Side-chain swaps in a minibinder against an addiction module antidote protein

This site on the addiction module antidote protein from Pseudomonadota posed a mixed chemical problem. Aromatic and aliphatic side chains lay among numerous glutamates, so a binder had to cover a greasy surface while accommodating charges that are costly to take out of water. The candidate was a minibinder of 71 residues, folded into two helices. All structures and binding outcomes here were computational estimates, and none was measured.

Target sequence: MSYLPTEQDLTTQKFDVVEFLQTEEEMQFYLAEMLEEGTPDEIIQALNDIARARGIAQLAKDTGLGRESLYKTLSQGSKPRFETILSIIRALGMQLSTVPKQEVRIA

Starting binder: PLSEDEEARALYGMIIRFLQKLIRYLEEKIAEAGEDEREALARSKRALEEGIAEARRILEEELRRLARRRQ

This is the structural model for those sequences.
């Protein structure tokens, strides 16, 4: 699930990608990377990181989901329905779109 | 399912690629910036480079920890 160091890190400086998710543009870059190359579980992790950056309580209000339900929906190993994922993406102020894959021009 | 070390590599690989995208975005901004803004943008770019180095260090330490658990 989360593979950040798990020992007693309460006082240590540990790397957390949320530090780099302060603007919608940064969140868009992050989600775009995961959509382009990530597995479904990696995409769910990216949504979890973005939700942490914005606030789980705020996201729960915006989606109409309970806090516990939202936390479970985005946790490791979850298999949320696509409808739920789409609702969360829209509540984060984003939308899904598709682009054609670009043909490989080299060799 | 992926092993713990495969999951750590995938997670930190995604984070590093994300930070690299932000660096490319900042490089475009630096190229467009007037001199007043350029140094602040360069400081931000260096912070992202340091973030990548730290992410790689943490991944290496996590992989060593997991390898010790498997012996």
């Amino acid at each position: 699930m989360s593979y950040l160091p798990t020992e007693q890190d309460l006082t240590t400086q540990k790397f957390d990608v949320v530090e780099f998710l302060q603007t919608e543009e940064e969140m868009q870059f992050y989600l775009a990377e995961m959509l382009e190359e990530g597995t479904p579980d990696e995409i769910i992790q990216a949504l979890n990181d973005i939700a942490r950056a914005r606030g789980i309580a705020q996201l729960a209000k915006d989606t109409g989901l309970g806090r516990e339900s939202l936390y479970k929906t985005l946790s490791q190993g979850s298999k949320p329905r696509f409808e739920t994922i789409l609702s969360i993406i829209r509540a984060l102020g984003m939308q899904l779109s598709t682009v054609p894959k670009q043909e490989v021009r080299i060799a | 399912p992926l092993s713990e070390d495969e999951e750590a590599r995938a997670l930190y690989g995604m984070i590093i690629r994300f930070l690299q995208k932000l660096i490319r975005y900042l490089e475009e901004k630096i190229a467009e910036a007037g001199e007043d803004e350029r140094e602040a943008l360069a400081r931000s770019k260096r912070a992202l480079e340091e973030g990548i180095a730290e992410a790689r260090r943490i991944l290496e330490e996590e992989l060593r920890r997991l390898a010790r658990r498997r012996q």

In the starting model, binder helix 1 supplied most of the interface, while helix 2 helped cover target Phe15 and Phe20. Each round made a swap in the working design, meaning the best binder up to that point, and was judged against it.

The first round, p.Ile15Met, was predicted to weaken binding. Binder Ile15, on helix 1, had rested against target Phe15 and Val17, whereas the methionine variant could not be placed reliably. A branched, less flexible side chain may have suited that patch better, but there were no new contacts to check this against. Isoleucine stayed.

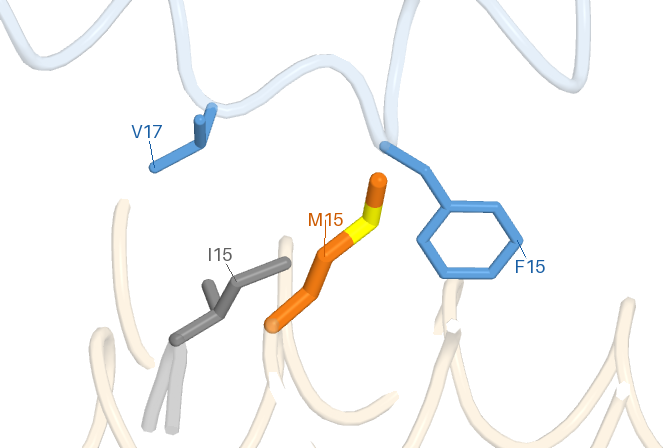
The p.Ile15Met swap beside target Phe15 and Val17, with the old side chain gray, the new one orange and target residues blue. Each close-up shows one of several predicted models, with close polar atoms joined by dashes; the description keeps to bonds found in a majority of the models.

With p.Met14Arg, predicted affinity increased greatly. On helix 1, methionine had lain against target Met34 and Glu42. Arginine still touched Met34, reached Gly38, hydrogen bonded to the backbone of Glu37 and formed a salt bridge with Glu42. Its long stem and charged tip probably served both the greasy and the acidic parts of this spot. Binder Tyr12 also gained a hydrogen bond to the backbone of target Phe15. Arg14 entered the working design.

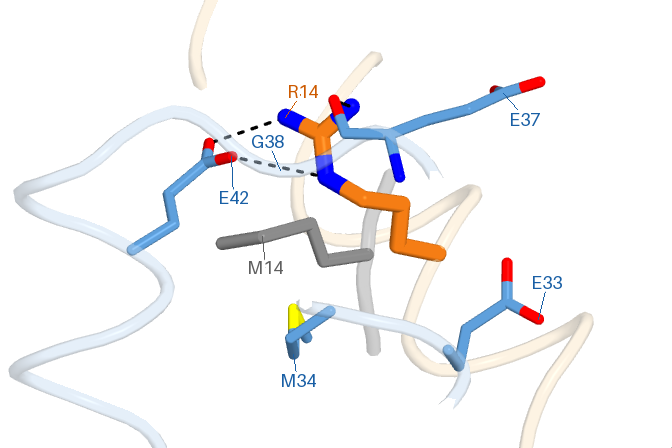
The p.Met14Arg swap with target Glu33, Met34, Glu37, Gly38 and Glu42.

Next came p.Leu11Tyr, which the model made more likely to bind. Leucine, a turn away from binder Arg14, had touched only target Glu42, while tyrosine covered Met34 too. Binder Ile15 also reached Met34, although binder Tyr12 lost its hydrogen bond and packing with target Phe15. Broader coverage of the methionine apparently outweighed that loss, and Tyr11 was carried forward.

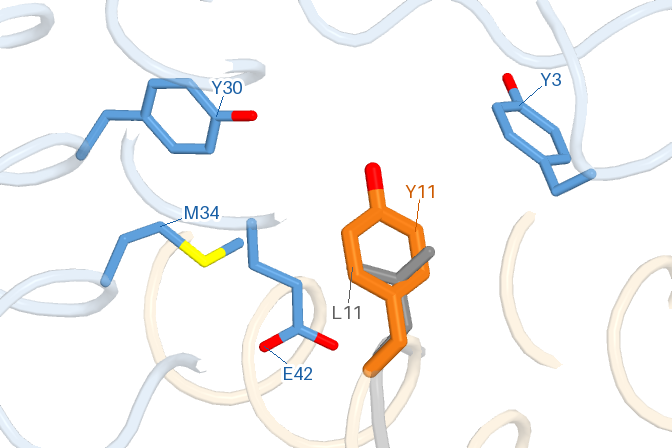
The p.Leu11Tyr swap with target Tyr3, Tyr30, Met34 and Glu42.

On helix 2, p.Ile58Thr was predicted to boost binding. Isoleucine had offered only nonpolar contact to Phe15, in a target loop. Threonine preserved that contact and added a hydrogen bond to the same residue's backbone, plausibly satisfying an exposed polar group. Binder Ile15 and Leu19 gained contact with target Val17 and Phe15, respectively. The swap was kept, even though binder Glu54 now sat near the similarly charged target Glu19.

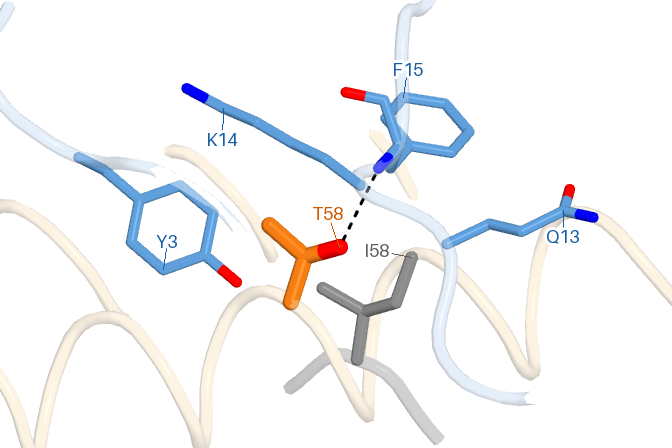
The p.Ile58Thr swap with target Tyr3, Gln13, Lys14 and Phe15.

The swap p.Glu62Asp left predicted affinity about the same. Binder Glu62, farther along helix 2, had leaned on target Tyr3, and the shorter aspartate found no lasting partner. That peripheral contact seemed to be worth little. The working design retained glutamate.

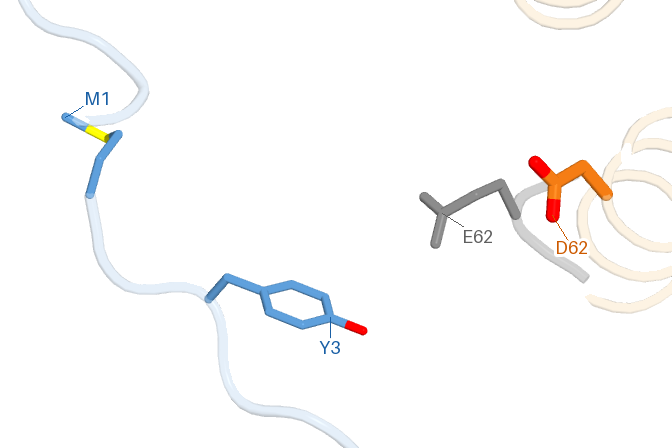
The p.Glu62Asp swap with target Met1 and Tyr3.

After p.Leu19Arg, the design was far less likely to bind, by the model. Leucine on helix 1 had nestled against target Phe15 and Phe20, and with arginine no dependable arrangement of the complex emerged. The likely trouble was burying a charge in a hydrophobic patch. The swap was dropped.

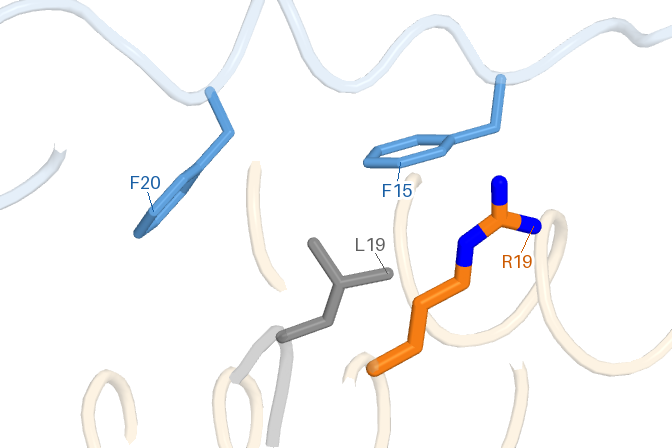
The p.Leu19Arg swap with target Phe15 and Phe20.

Predicted affinity decreased with p.Phe18Asn. From the middle of helix 1, phenylalanine had spanned target Val17, Leu21, Phe29, Tyr30 and Glu33. Asparagine reached only Tyr30 and Glu33, and binder Tyr11 and Arg14 both came away from target Met34. A new hydrogen bond to the Tyr30 backbone evidently could not repay the lost nonpolar burial, so Phe18 remained.

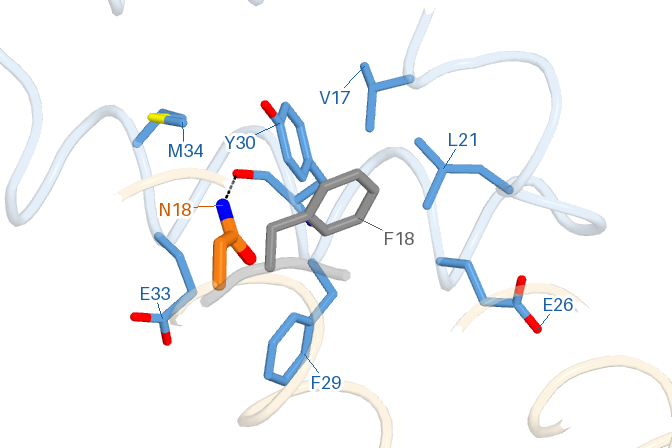
The p.Phe18Asn swap among target residues including Val17, Leu21, Phe29, Tyr30 and Glu33.

The p.Ala55Trp variant was inferior by the score. Alanine on helix 2 had sat against target Phe15. Tryptophan touched both Phe15 and Val17, but binder Ile15 lost its hold on those residues and on target Tyr30. The large ring appeared to displace a well-placed neighbor, and it was not adopted.

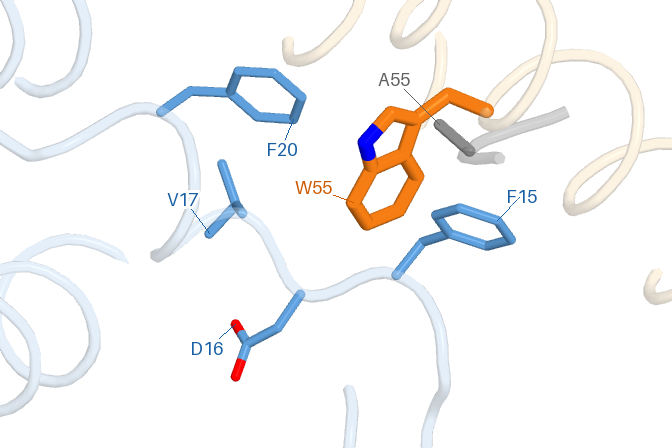
The p.Ala55Trp swap with target Phe15, Asp16, Val17 and Phe20.

One turn earlier on that helix, p.Gly51Leu was predicted to diminish binding sharply. Glycine had only grazed target Phe15 and Phe20, and the leucine variant yielded no trustworthy bound structure. Crowding was a reasonable guess, since faint contact from a glycine need not mean there is room for a side chain. Gly51 stayed.

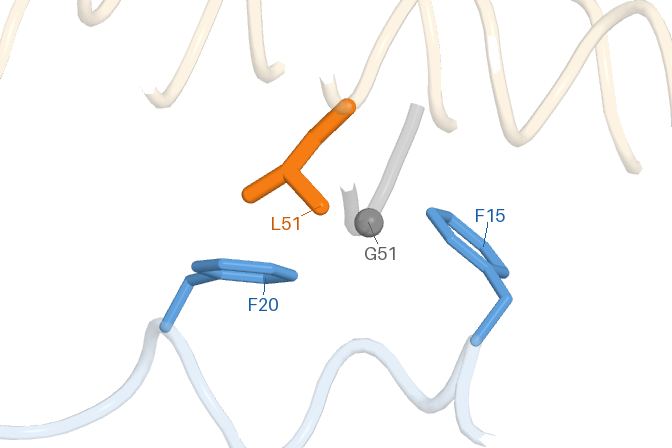
The p.Gly51Leu swap with target Phe15 and Phe20.

Back on helix 1, p.Phe18Tyr caused a large decrease in predicted affinity. Tyrosine touched the same target residues as phenylalanine and added hydrogen bonds to the backbones of target Phe20 and Glu26. Meanwhile, binder Lys21 lost contact with target Phe29, and binder Tyr25 stopped resting on target Glu25. These changes hardly explained so large a drop, though fitting a hydroxyl into a snug pocket may have been costly. The swap was discarded.

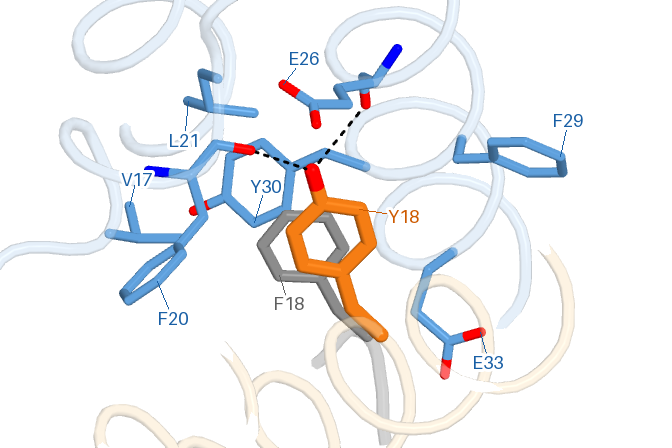
The p.Phe18Tyr swap among target residues including Phe20, Leu21, Glu26, Phe29 and Tyr30.

The model rated p.Ala55Tyr less likely to bind. Where alanine had simply touched target Phe15, tyrosine hydrogen bonded to the backbones of Phe15 and Val17. However, binder Ile15 was parted from both, and binder Tyr11 from target Met34. As with tryptophan, bulk here seemed to disturb the seating of helix 1, and alanine was retained.

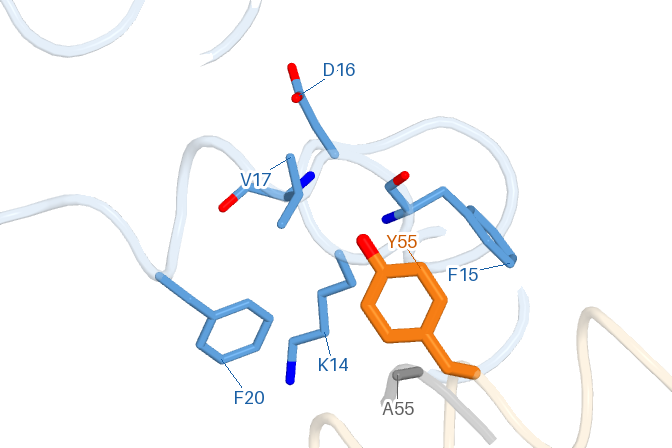
The p.Ala55Tyr swap with target Lys14, Phe15, Asp16, Val17 and Phe20.

In the following round, p.Phe18Val was predicted to weaken binding. Valine kept the ring's contacts with target Tyr30 and Glu33 but missed Val17, Leu21 and Phe29. The binder also shifted, its Ile15 leaving target Val17 and Tyr30. Taken with asparagine and tyrosine, this suggested that the pocket needed both the reach and the wholly nonpolar ring of phenylalanine, which stayed.

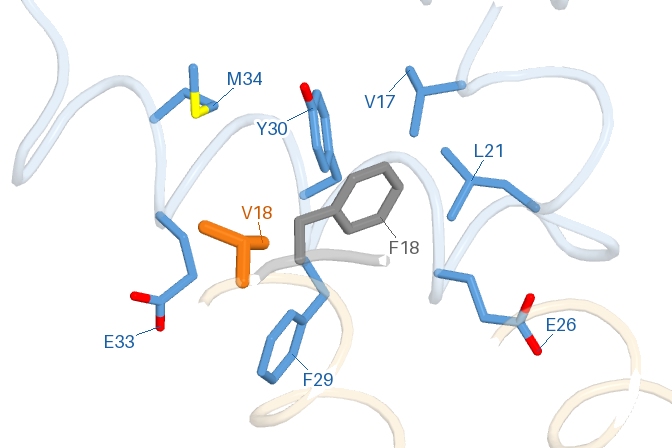
The p.Phe18Val swap among target residues including Val17, Leu21, Phe29, Tyr30 and Glu33.

By the score, p.Tyr11Gly was far inferior. Tyrosine had covered target Met34 and Glu42, whereas glycine scarcely reached Glu42, and binder Ile15 lost target Val17, Tyr30 and Met34. Leucine, tyrosine and glycine together suggested that coverage mattered here, and glycine may also have loosened the helix. The working design kept Tyr11.

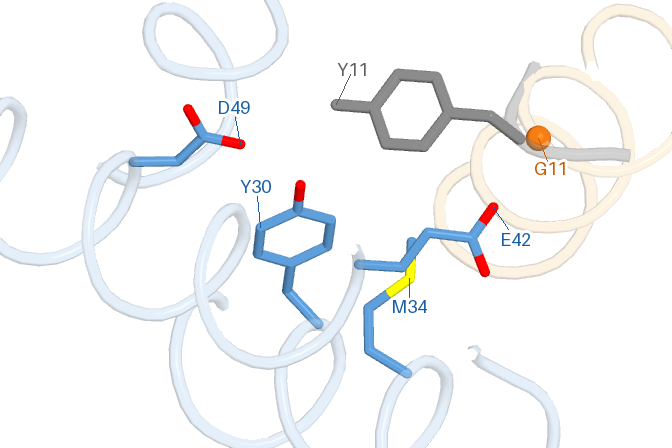
The p.Tyr11Gly swap with target Tyr30, Met34, Glu42 and Asp49.

With p.Lys21Thr, the design was about as likely to bind as before, by the model. Lysine on helix 1 had touched target Phe29 and formed salt bridges with Glu33 and Glu36. Threonine held only the Phe29 contact, while binder Glu61 paired with target Lys14. Either the original bridges contributed little or the new one compensated. Lysine remained.

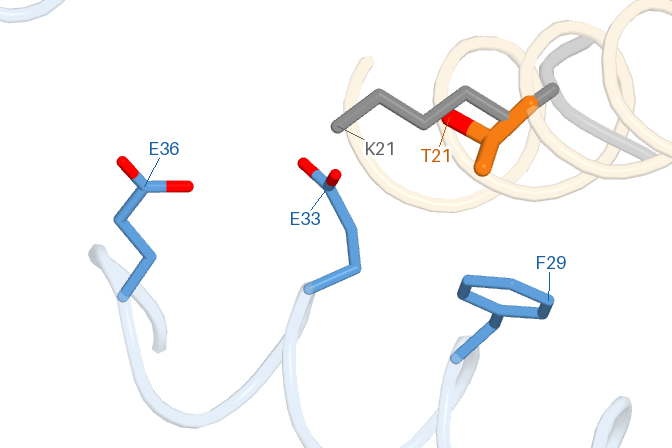
The p.Lys21Thr swap with target Phe29, Glu33 and Glu36.

Near the start of helix 1, p.Glu7Asp made no appreciable difference to predicted affinity. Both acids merely brushed target Glu42, so shortening the side chain while keeping its charge presumably changed little that the target encountered. It was not carried forward.

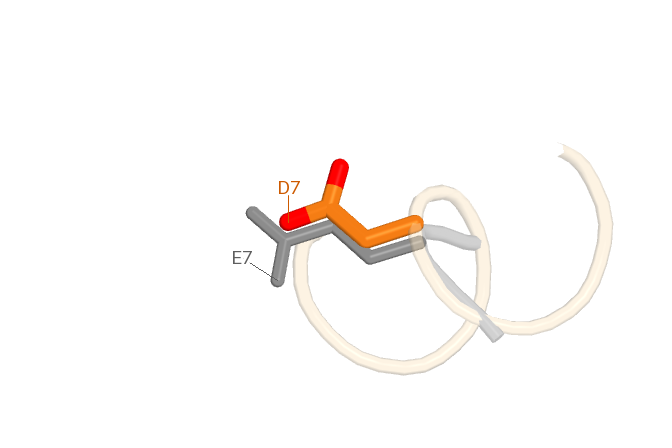
The p.Glu7Asp swap, with no target residue near enough to be drawn.

The swap p.Tyr12Gln was predicted to diminish binding. Tyrosine on helix 1 had by now only skimmed target Phe15, and glutamine made no persistent contact. Binder Ile15 also lost target Val17. The ring may have supported nearby packing, although its own contacts explained little. Tyr12 was retained.

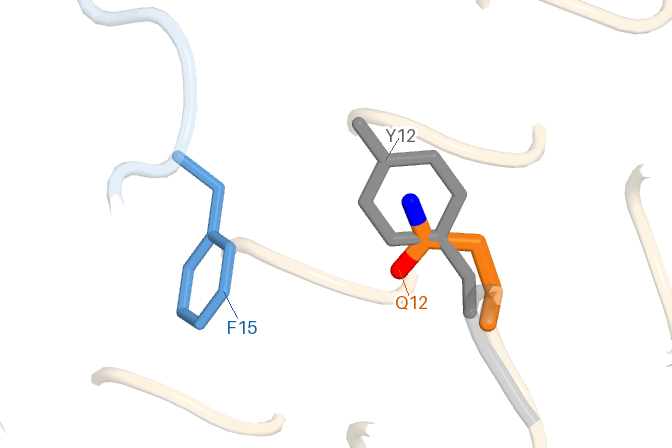
The p.Tyr12Gln swap with target Phe15.

Toward the end of helix 2, p.Arg69Ser came out roughly level by the score. Neither arginine nor serine engaged the target consistently, as expected for a position outside the interface. The working design was unchanged.

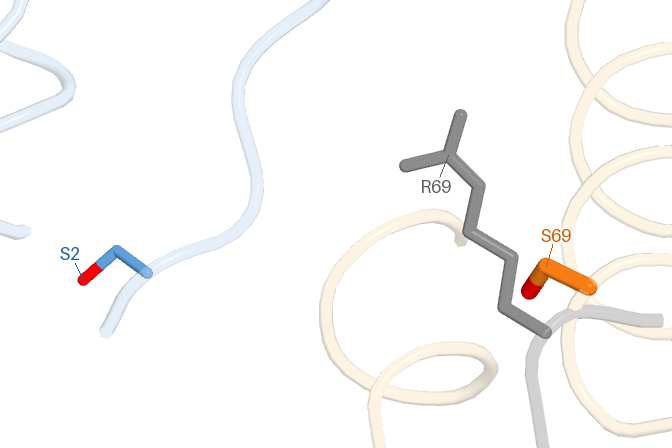
The p.Arg69Ser swap with target Ser2.

With p.Glu62Pro, predicted affinity decreased. Proline gave up glutamate's contact with target Tyr3, but aspartate had done so without penalty. Here binder Thr58 also lost its hydrogen bond to target Phe15, binder Ile15 left target Val17, and binder Arg65 approached the likewise positive target Lys14. Distortion of helix 2 by proline was therefore the likelier cause, and the swap was rejected.

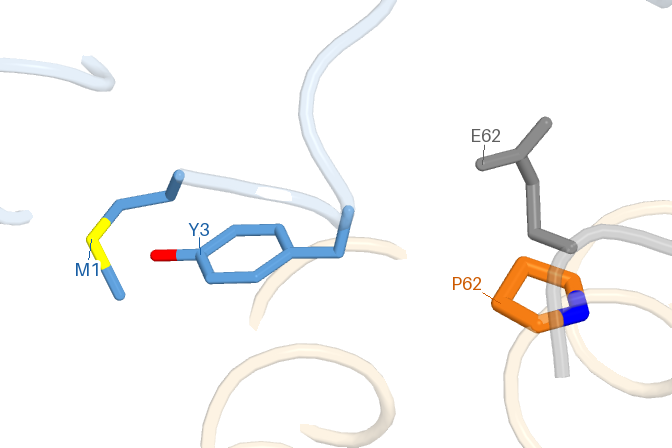
The p.Glu62Pro swap with target Met1 and Tyr3.

The highest-ranked design of the series carried p.Leu11Tyr + p.Met14Arg + p.Ile58Thr. It had a confidently modelled interface and was predicted to bind far more strongly than the starting binder.

Final binder: PLSEDEEARAYYGRIIRFLQKLIRYLEEKIAEAGEDEREALARSKRALEEGIAEARRTLEEELRRLARRRQ

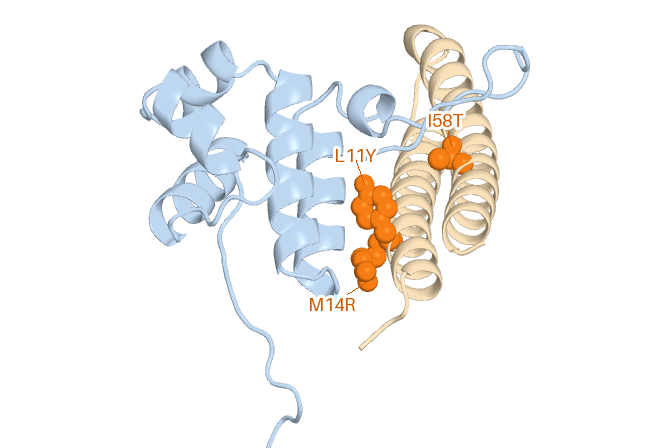
The whole final complex, with the target pale blue, the binder pale orange and the side chains that differ from the start as orange spheres.

For this target, the predictions favored a closely fitted nonpolar center: binder Phe18 in the pocket lined by target Val17, Leu21, Phe29 and Tyr30, with binder Ile15 and Leu19 over the patch around target Phe15. Around that center, they favored a broad ring at binder position 11 to cover target Met34, arginine at 14 to engage target Glu37 and Glu42, and threonine at 58 to bond with the target's loop backbone. Tyrosine was also preferred to glutamine at 12. Binder Arg17, Leu22, Tyr25 and Leu48 contributed contacts but were never varied, while positions 7, 21, 62 and 69 each tolerated a smaller polar residue.

The predictions disfavored methionine at binder position 15, arginine at 19, a smaller or hydroxylated side chain at 18, glycine at 11 and proline at 62. They also favored keeping positions 51 and 55 small, where helix 2 passed close to the target's Phe15. Extra hydrogen bonds accompanied a predicted gain only when the surrounding hydrophobic contacts survived.